Client: The target is a DUF1858 domain-containing protein from Planctomycetota.

Target sequence: MECDLDTSIPDWIIEHPETTGVFNELGLDASCGGKSLEYVAFQKGLEPEDVLAKLRRAIENDPSGNNDGSSS

Starting minibinder: SIRKAKIREILRQLNRQYIELEGLFANPGTRAAGFKSMRDFLNNLDTELFSDKQRAIVDELRAAAEAGSDESADIILDLMKILWHELVQDLLN

Predicted structure:
Amino acid sequence: MECDLDTSIPDWIIEHPETTGVFNELGLDASCGGKSLEYVAFQKGLEPEDVLAKLRRAIENDPSGNNDGSSS
Amino acid sequence: SIRKAKIREILRQLNRQYIELEGLFANPGTRAAGFKSMRDFLNNLDTELFSDKQRAIVDELRAAAEAGSDESADIILDLMKILWHELVQDLLN
Repeated sequence: MECDLDTSIPDWIIEHPETTGVFNELGLDASCGGKSLEYVAFQKGLEPEDVLAKLRRAIENDPSGNNDGSSS
Repeated sequence: SIRKAKIREILRQLNRQYIELEGLFANPGTRAAGFKSMRDFLNNLDTELFSDKQRAIVDELRAAAEAGSDESADIILDLMKILWHELVQDLLN
């Protein structure tokens, strides 16, 4: 599943556990709930697109994760 | 892995249950339904992969859902967050 701004923070973590550190760094609540990434970023005064970019960089740079394949 | 896939499914179940309980606990008229929903959830939860610590959290959740006291709703939601973080750590390892 591809995660975006409409994806809840718990779903981000379920699909990409390596993103947990990014949420901690930004002070975003990484616990249970249905609130979207966009909603939570807005409530914290963060630019949602900047948060999204950080999360996607963390996924791309994770040496233990999906980078093993490199096939797509 | 098969283990991590099972943990992911449990995390999905836990998150859906948390959202449902927030709604049920928010209204006094549905609070008892929330406690019952939590008891049913725990009765169907597959704890095969849980550590002793995680199973103790499940026991505390069950006790709170059975007690149904004024504090039980907040206790349940807090314990679900603790269990969530425990299982996320398992997914990272």

Consultant: All structures and outcomes here are model predictions, not laboratory measurements.

Client: Round 1 makes L11→I and Y18→F in the binder's first helix. What happens?

Consultant: The variant is predicted to bind far worse. Originally, L11 rests against target I14 and Y18 covers target C32 and G33. Afterward, the model cannot place the binder reliably, so neither mutation can be singled out. The starting design remains the parent, the best so far, on which the next round builds.

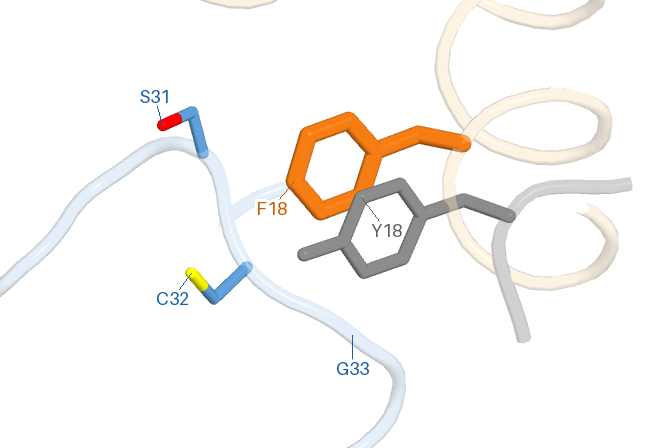
Binder Y18→F beside target S31, C32 and G33, with the old side chain gray, the new one orange and target residues blue. These views use one predicted model apiece and draw its polar contacts as dashes; a bond that most other predictions lack is treated as absent in the text.

Client: Round 2 pairs R8→K in helix 1 with H85→V in helix 4.

Consultant: That is a predicted gain, and both mutations enter the parent. R8 lies against target I14 and hydrogen-bonds to its backbone, whereas K8 only grazes target I14, E15 and P17. V85 likewise loosens the contact H85 makes with target S31. Binder L92 gains a contact with target T20, which may help, but the lighter contacts at the mutated positions do not explain the gain.

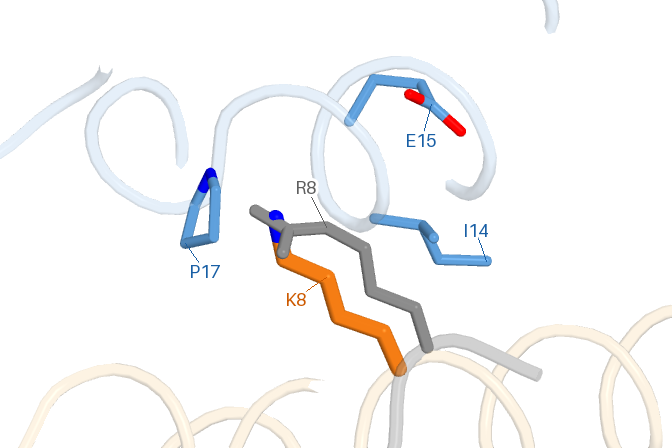
Binder R8→K near target I14, E15 and P17.

Client: What about R12→H and N15→Y, both in helix 1, for round 3?

Consultant: They come out behind in the prediction and are dropped. H12 still meets target I14 but loses arginine's salt bridge to target E15, as suits a shorter, mostly neutral side chain. Y15 stays against target P10, trading asparagine's hydrogen bond to the target's G33 backbone for one to its S8. Binder I19 also loses target G33, and binder L92 loses target T20. Either mutation could be responsible.

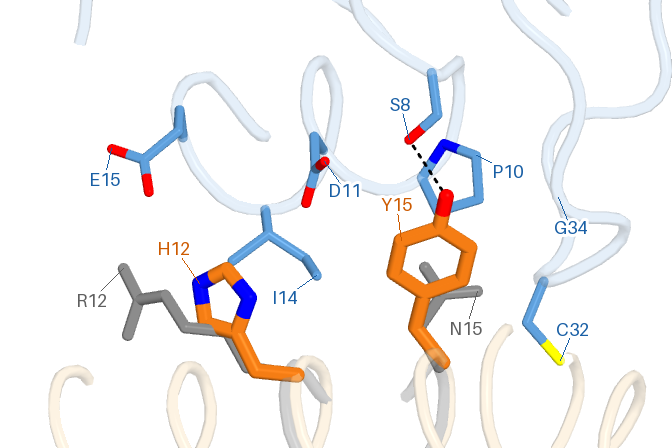
Binder N15→Y and R12→H with target residues including S8, P10, I14 and E15.

Client: Round 4 tries K81→T and W84→I in helix 4.

Consultant: The predicted loss is large, so the parent stands. There, K81 forms a salt bridge with target D29 and touches target S31, while W84 spans the target's P10, I13, I14, S31 and C32. The variant has no dependable placement. Removing a charge and a broad ring together plausibly leaves too little to hold this helix on the target.

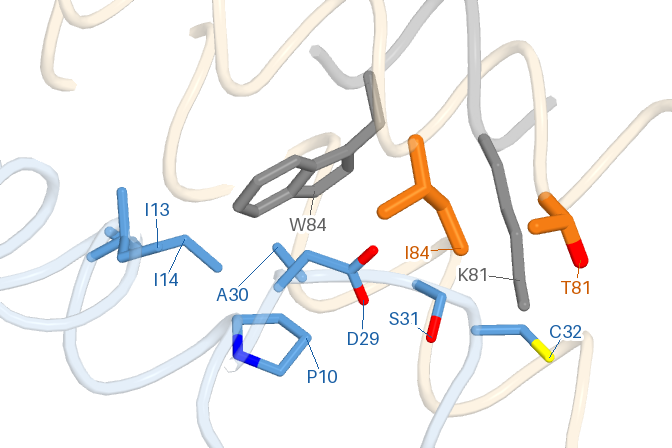
Binder W84→I and K81→T facing target P10, I13, I14 and D29 through C32.

Client: And round 5, with E60→Q and W84→F?

Consultant: This design is predicted to bind far better and becomes the parent. F84 keeps tryptophan's contacts with target P10, I14, S31 and C32, giving up I13. The smaller ring may sit more comfortably on this largely nonpolar patch while still offering a flat face, which isoleucine lacks. Position 60, in helix 3, makes no lasting target contact either way. That makes F84 the likelier cause, though the two mutations are not separated.

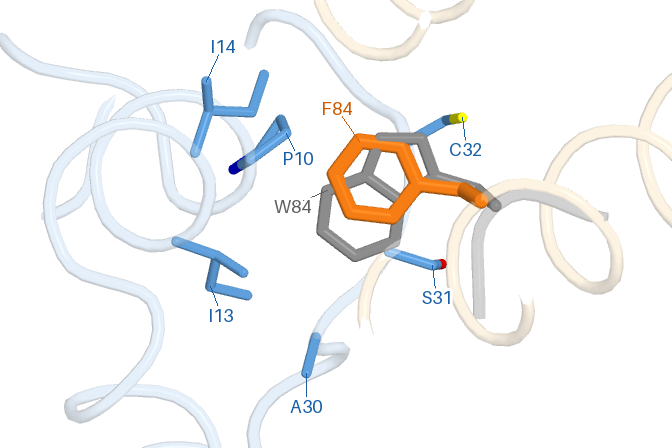
Binder W84→F among target P10, I13, I14, A30, S31 and C32.

Client: Round 6 brings I2→P in helix 1 and A33→K in helix 2.

Consultant: Predicted binding is essentially unchanged, and neither is kept. Neither position engages the target consistently before or after, which probably explains why such different side chains matter so little.

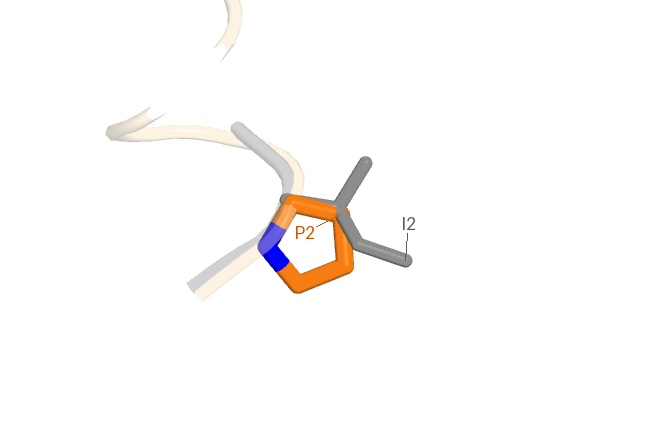
Binder I2→P, with no target residue near enough to be drawn.

Client: How do K8→W and L11→F fare in round 7?

Consultant: By the model, the variant is much less likely to bind, and it is set aside. In the current parent, both K8 and L11 lean on target I14. With aromatic rings at both positions, no trustworthy complex emerges. Crowding around that isoleucine is a reasonable guess, but there are no new contacts to check it against.

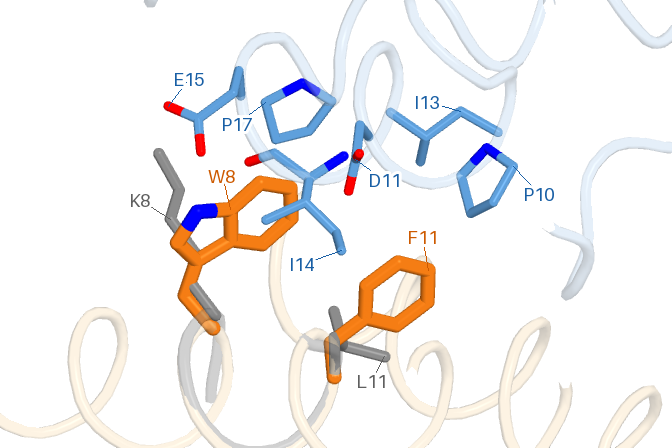
Binder K8→W and L11→F laid onto the parent's pose, near target P10, D11, I13, I14, E15 and P17.

Client: Round 8 combines Y18→F with D52→P.

Consultant: The prediction is about level with the parent, which stays. F18 covers target C32 and G33 just as tyrosine does, so the hydroxyl looks dispensable. Position 52, in helix 3, has no regular contact in either form. This casts suspicion on L11→I in round 1, perhaps because isoleucine branches closer to the backbone, although the parent differs between the two rounds.

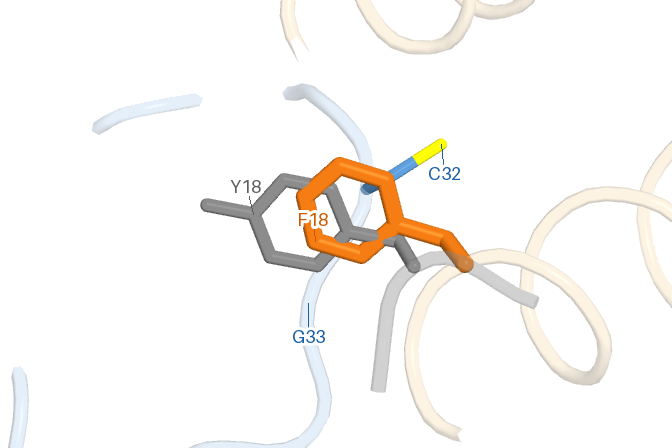
Binder Y18→F over target C32 and G33.

Client: In round 9, the mutations are I19→K and F84→M.

Consultant: They fall far behind in the prediction and are discarded. The parent's I19, in helix 1, lies over target G33 and G34, where the absence of side chains lets it approach the backbone. F84 fills the patch around target P10 and C32. The model finds no convincing arrangement for the variant. A charge over the glycines, a flexible chain replacing the ring, or both could be the cause.

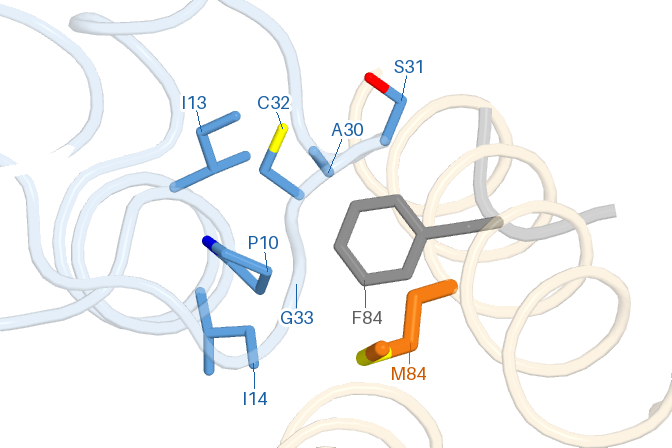
Binder F84→M beside target P10, I13, I14 and A30 through G33.

Client: What do K8→Q and M80→W give in round 10?

Consultant: A large predicted loss, leaving the parent in place. Q8 exchanges lysine's packing against target I14 for a hydrogen bond to its backbone. Position 80, in helix 4, only brushes target C32, even as tryptophan. Elsewhere, binder N15 switches its hydrogen bond from the target's G33 backbone to its D11, and binder F84 loses target S31. The added bulk may disturb its neighbors, though Q8 cannot be cleared.

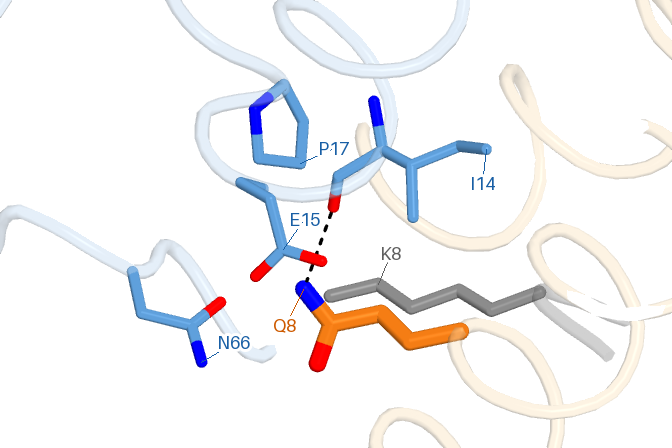
Binder K8→Q with target I14, E15, P17 and N66.

Client: Round 11 changes helix 1 with N15→S and L24→D.

Consultant: This variant is expected to bind much worse and is not kept. N15 rests on target P10 and hydrogen-bonds to the backbone of target G33, while the shorter serine merely skims target P10 and D11. Binder I19 also loses target G33, and the salt bridge from binder K81 to target D29 disappears. Position 24 has no stable contact before or after, so lost reach at 15 is the more direct explanation.

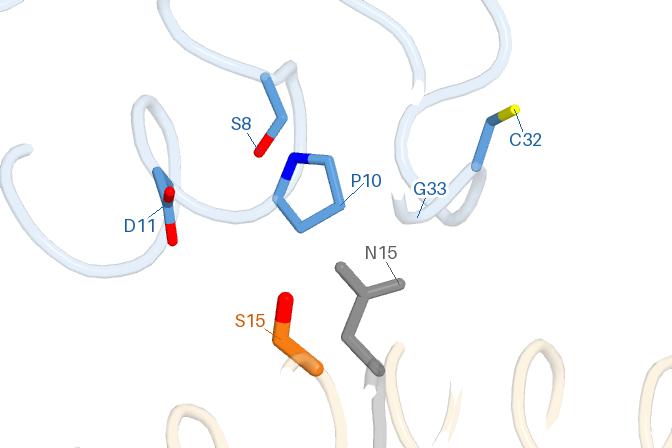
Binder N15→S near target S8, P10, D11, C32 and G33.

Client: Round 12 has K8→V and K81→L. Where does it land?

Consultant: Far behind the parent in the prediction, so both lysines stay. V8 hardly reaches target I14. L81 touches target A30 and S31 but has no charge to pair with target D29. The whole binder shifts: its Y18 leaves target C32 and G33 for S31, its F84 picks up target A30, and its N15 loses the bond to target G33. The lysines may help hold the binder in register.

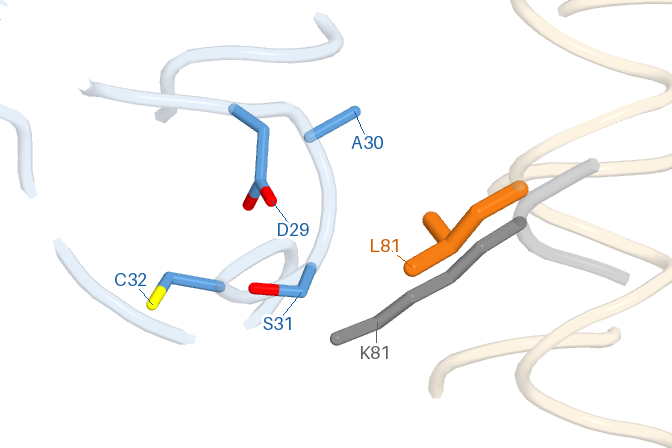
Binder K81→L next to target D29, A30, S31 and C32.

Client: And K8→I with V88→I in round 13?

Consultant: Binding is predicted to be far worse, and the parent is retained. I8 has only a faint contact with target I14, where lysine sits snugly. In helix 4, I88 meets target I13 just as valine does. Side chains branched near the backbone may suit position 8 poorly, as round 12 also hints, but these small contact changes do not account for so large a drop.

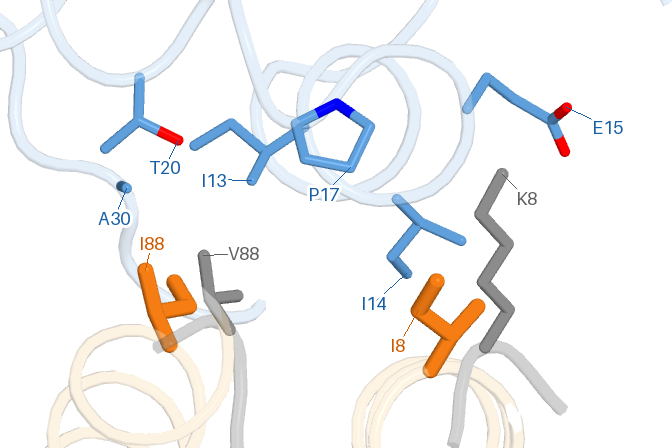
Binder K8→I and V88→I with target I13, I14, E15, P17, T20 and A30.

Client: Round 14 introduces I19→E and A26→Q in helix 1.

Consultant: The pair brings a steep predicted loss and is dropped. E19 no longer holds isoleucine's contacts with target G33 and G34, and position 26 has no persistent contact either way. Glutamate probably prefers water to lying against glycines that offer no countercharge.

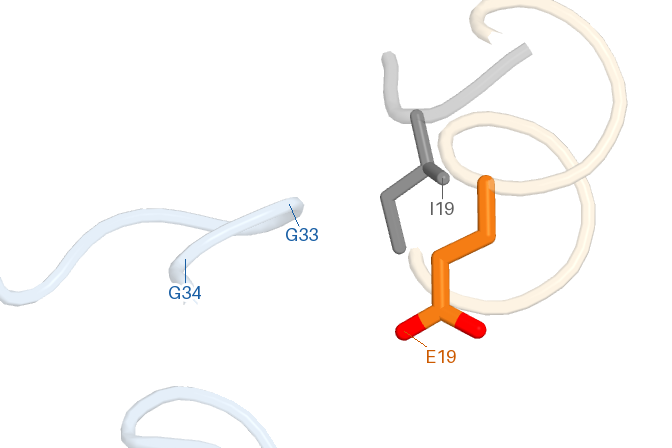
Binder I19→E beside target G33 and G34.

Client: What comes of Y18→H and I19→M in round 15?

Consultant: The model makes this design far less likely to bind, so the parent carries on. M19 preserves the contacts with target G33 and G34. H18, however, gives up target C32 and G33 for a glancing touch on S31, and binder F84 loses target S31. The smaller, more polar ring at 18 seems the likelier problem, though methionine may contribute.

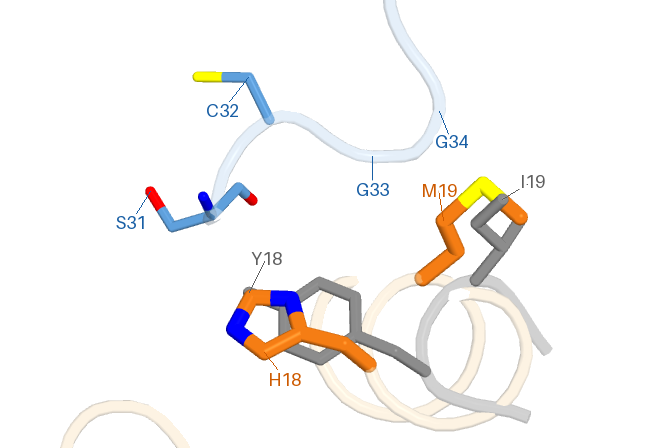
Binder I19→M and Y18→H along target S31, C32, G33 and G34.

Client: Round 16 makes M80→A and F84→L.

Consultant: It comes out far behind in the prediction, and neither mutation is adopted. The parent's M80 is only marginally in touch with target C32, whereas F84 contacts target P10, I14, S31 and C32. The variant cannot be placed with confidence. Isoleucine, methionine and leucine at 84 all share that result, suggesting a need for an aromatic ring, although each arrives with a second mutation.

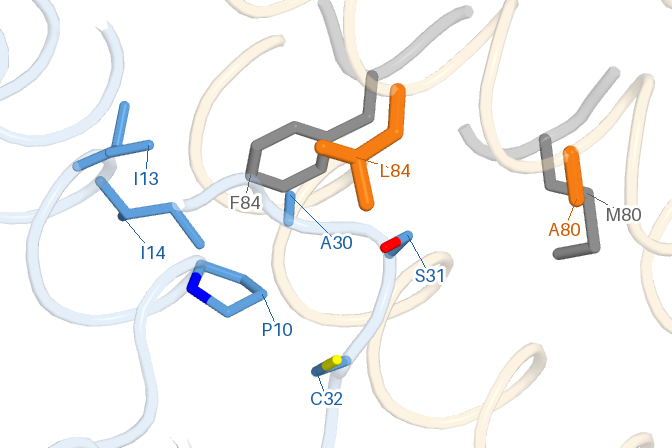
Binder F84→L and M80→A facing target P10, I13, I14, A30, S31 and C32.

Client: How about Y18→V and K81→V in round 17?

Consultant: They are predicted to bind much worse than the parent, which stays. V18 loses the ring's hold on target C32 and G33. V81 keeps target S31 but not the salt bridge to D29. Binder F84 exchanges target S31 and C32 for A30, and binder N15 bonds to target D11 instead of G33. Shortening both side chains appears to loosen the grip on this target loop.

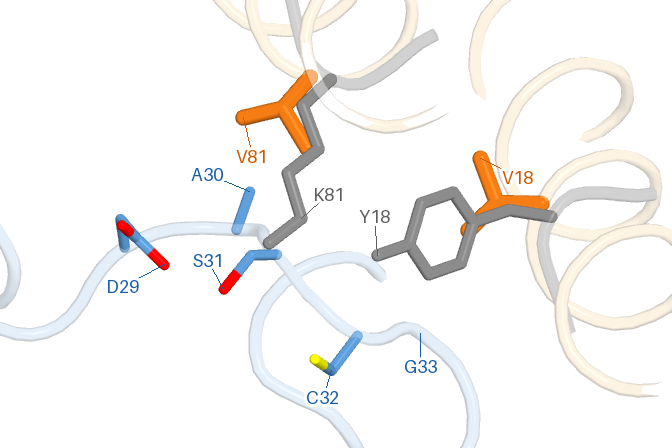
Binder K81→V and Y18→V around target D29 through G33.

Client: Round 18 tries K81→H and L92→I in helix 4.

Consultant: The result is a large predicted loss, and both are left out. I92 touches target P17 as leucine does. H81 retains target S31 but loses the pairing with D29, while binder N15 loses its bond to target G33 and binder F84 its contact with target S31. Every replacement of K81 accompanies a large loss, which points to its charge and reach, though none is tested alone.

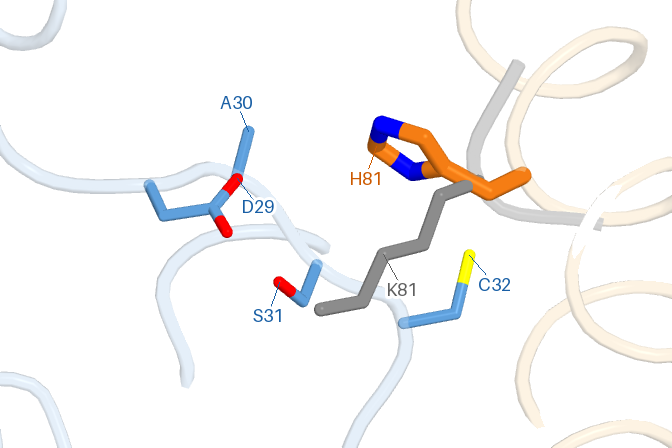
Binder K81→H near target D29, A30, S31 and C32.

Client: Which design is best overall?

Consultant: The one from round 5, carrying R8→K, E60→Q, W84→F and H85→V. It is predicted to bind far better than the start, and the model is confident in its interface.

Final sequence: SIRKAKIKEILRQLNRQYIELEGLFANPGTRAAGFKSMRDFLNNLDTELFSDKQRAIVDQLRAAAEAGSDESADIILDLMKILFVELVQDLLN

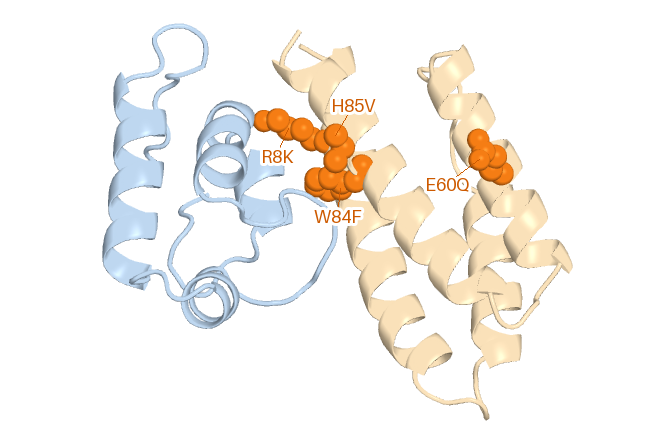
The whole final complex, with the target pale blue, the binder pale orange and side chains that differ from the start as orange spheres.

Client: So what does this target want from a binder?

Consultant: The predictions favor binder helices 1 and 4 covering both the target's helical patch around P10, I13 and I14 and its loop from D29 to G34. An aromatic ring at binder position 84 bridges the two, with phenylalanine in the best design. Along the loop, they favor tyrosine or phenylalanine at binder position 18, a nonpolar isoleucine at 19, and asparagine at 15 to bond with the target's G33 backbone. Binder L14 adds a contact with target C32.

On the helical patch, binder K8, L11 and R12 surround target I14, binder V88 meets target I13, and binder L91 and L92 cover target P17. Long, positive side chains at binder positions 12 and 81 pair with target E15 and D29, respectively.

The predictions disfavor removing those charges, losing the ring at 84, putting histidine or valine at 18, charging 19, or replacing K8, L11 or N15 with the alternatives tried. Because the mutations come in pairs, each of these preferences remains an inference.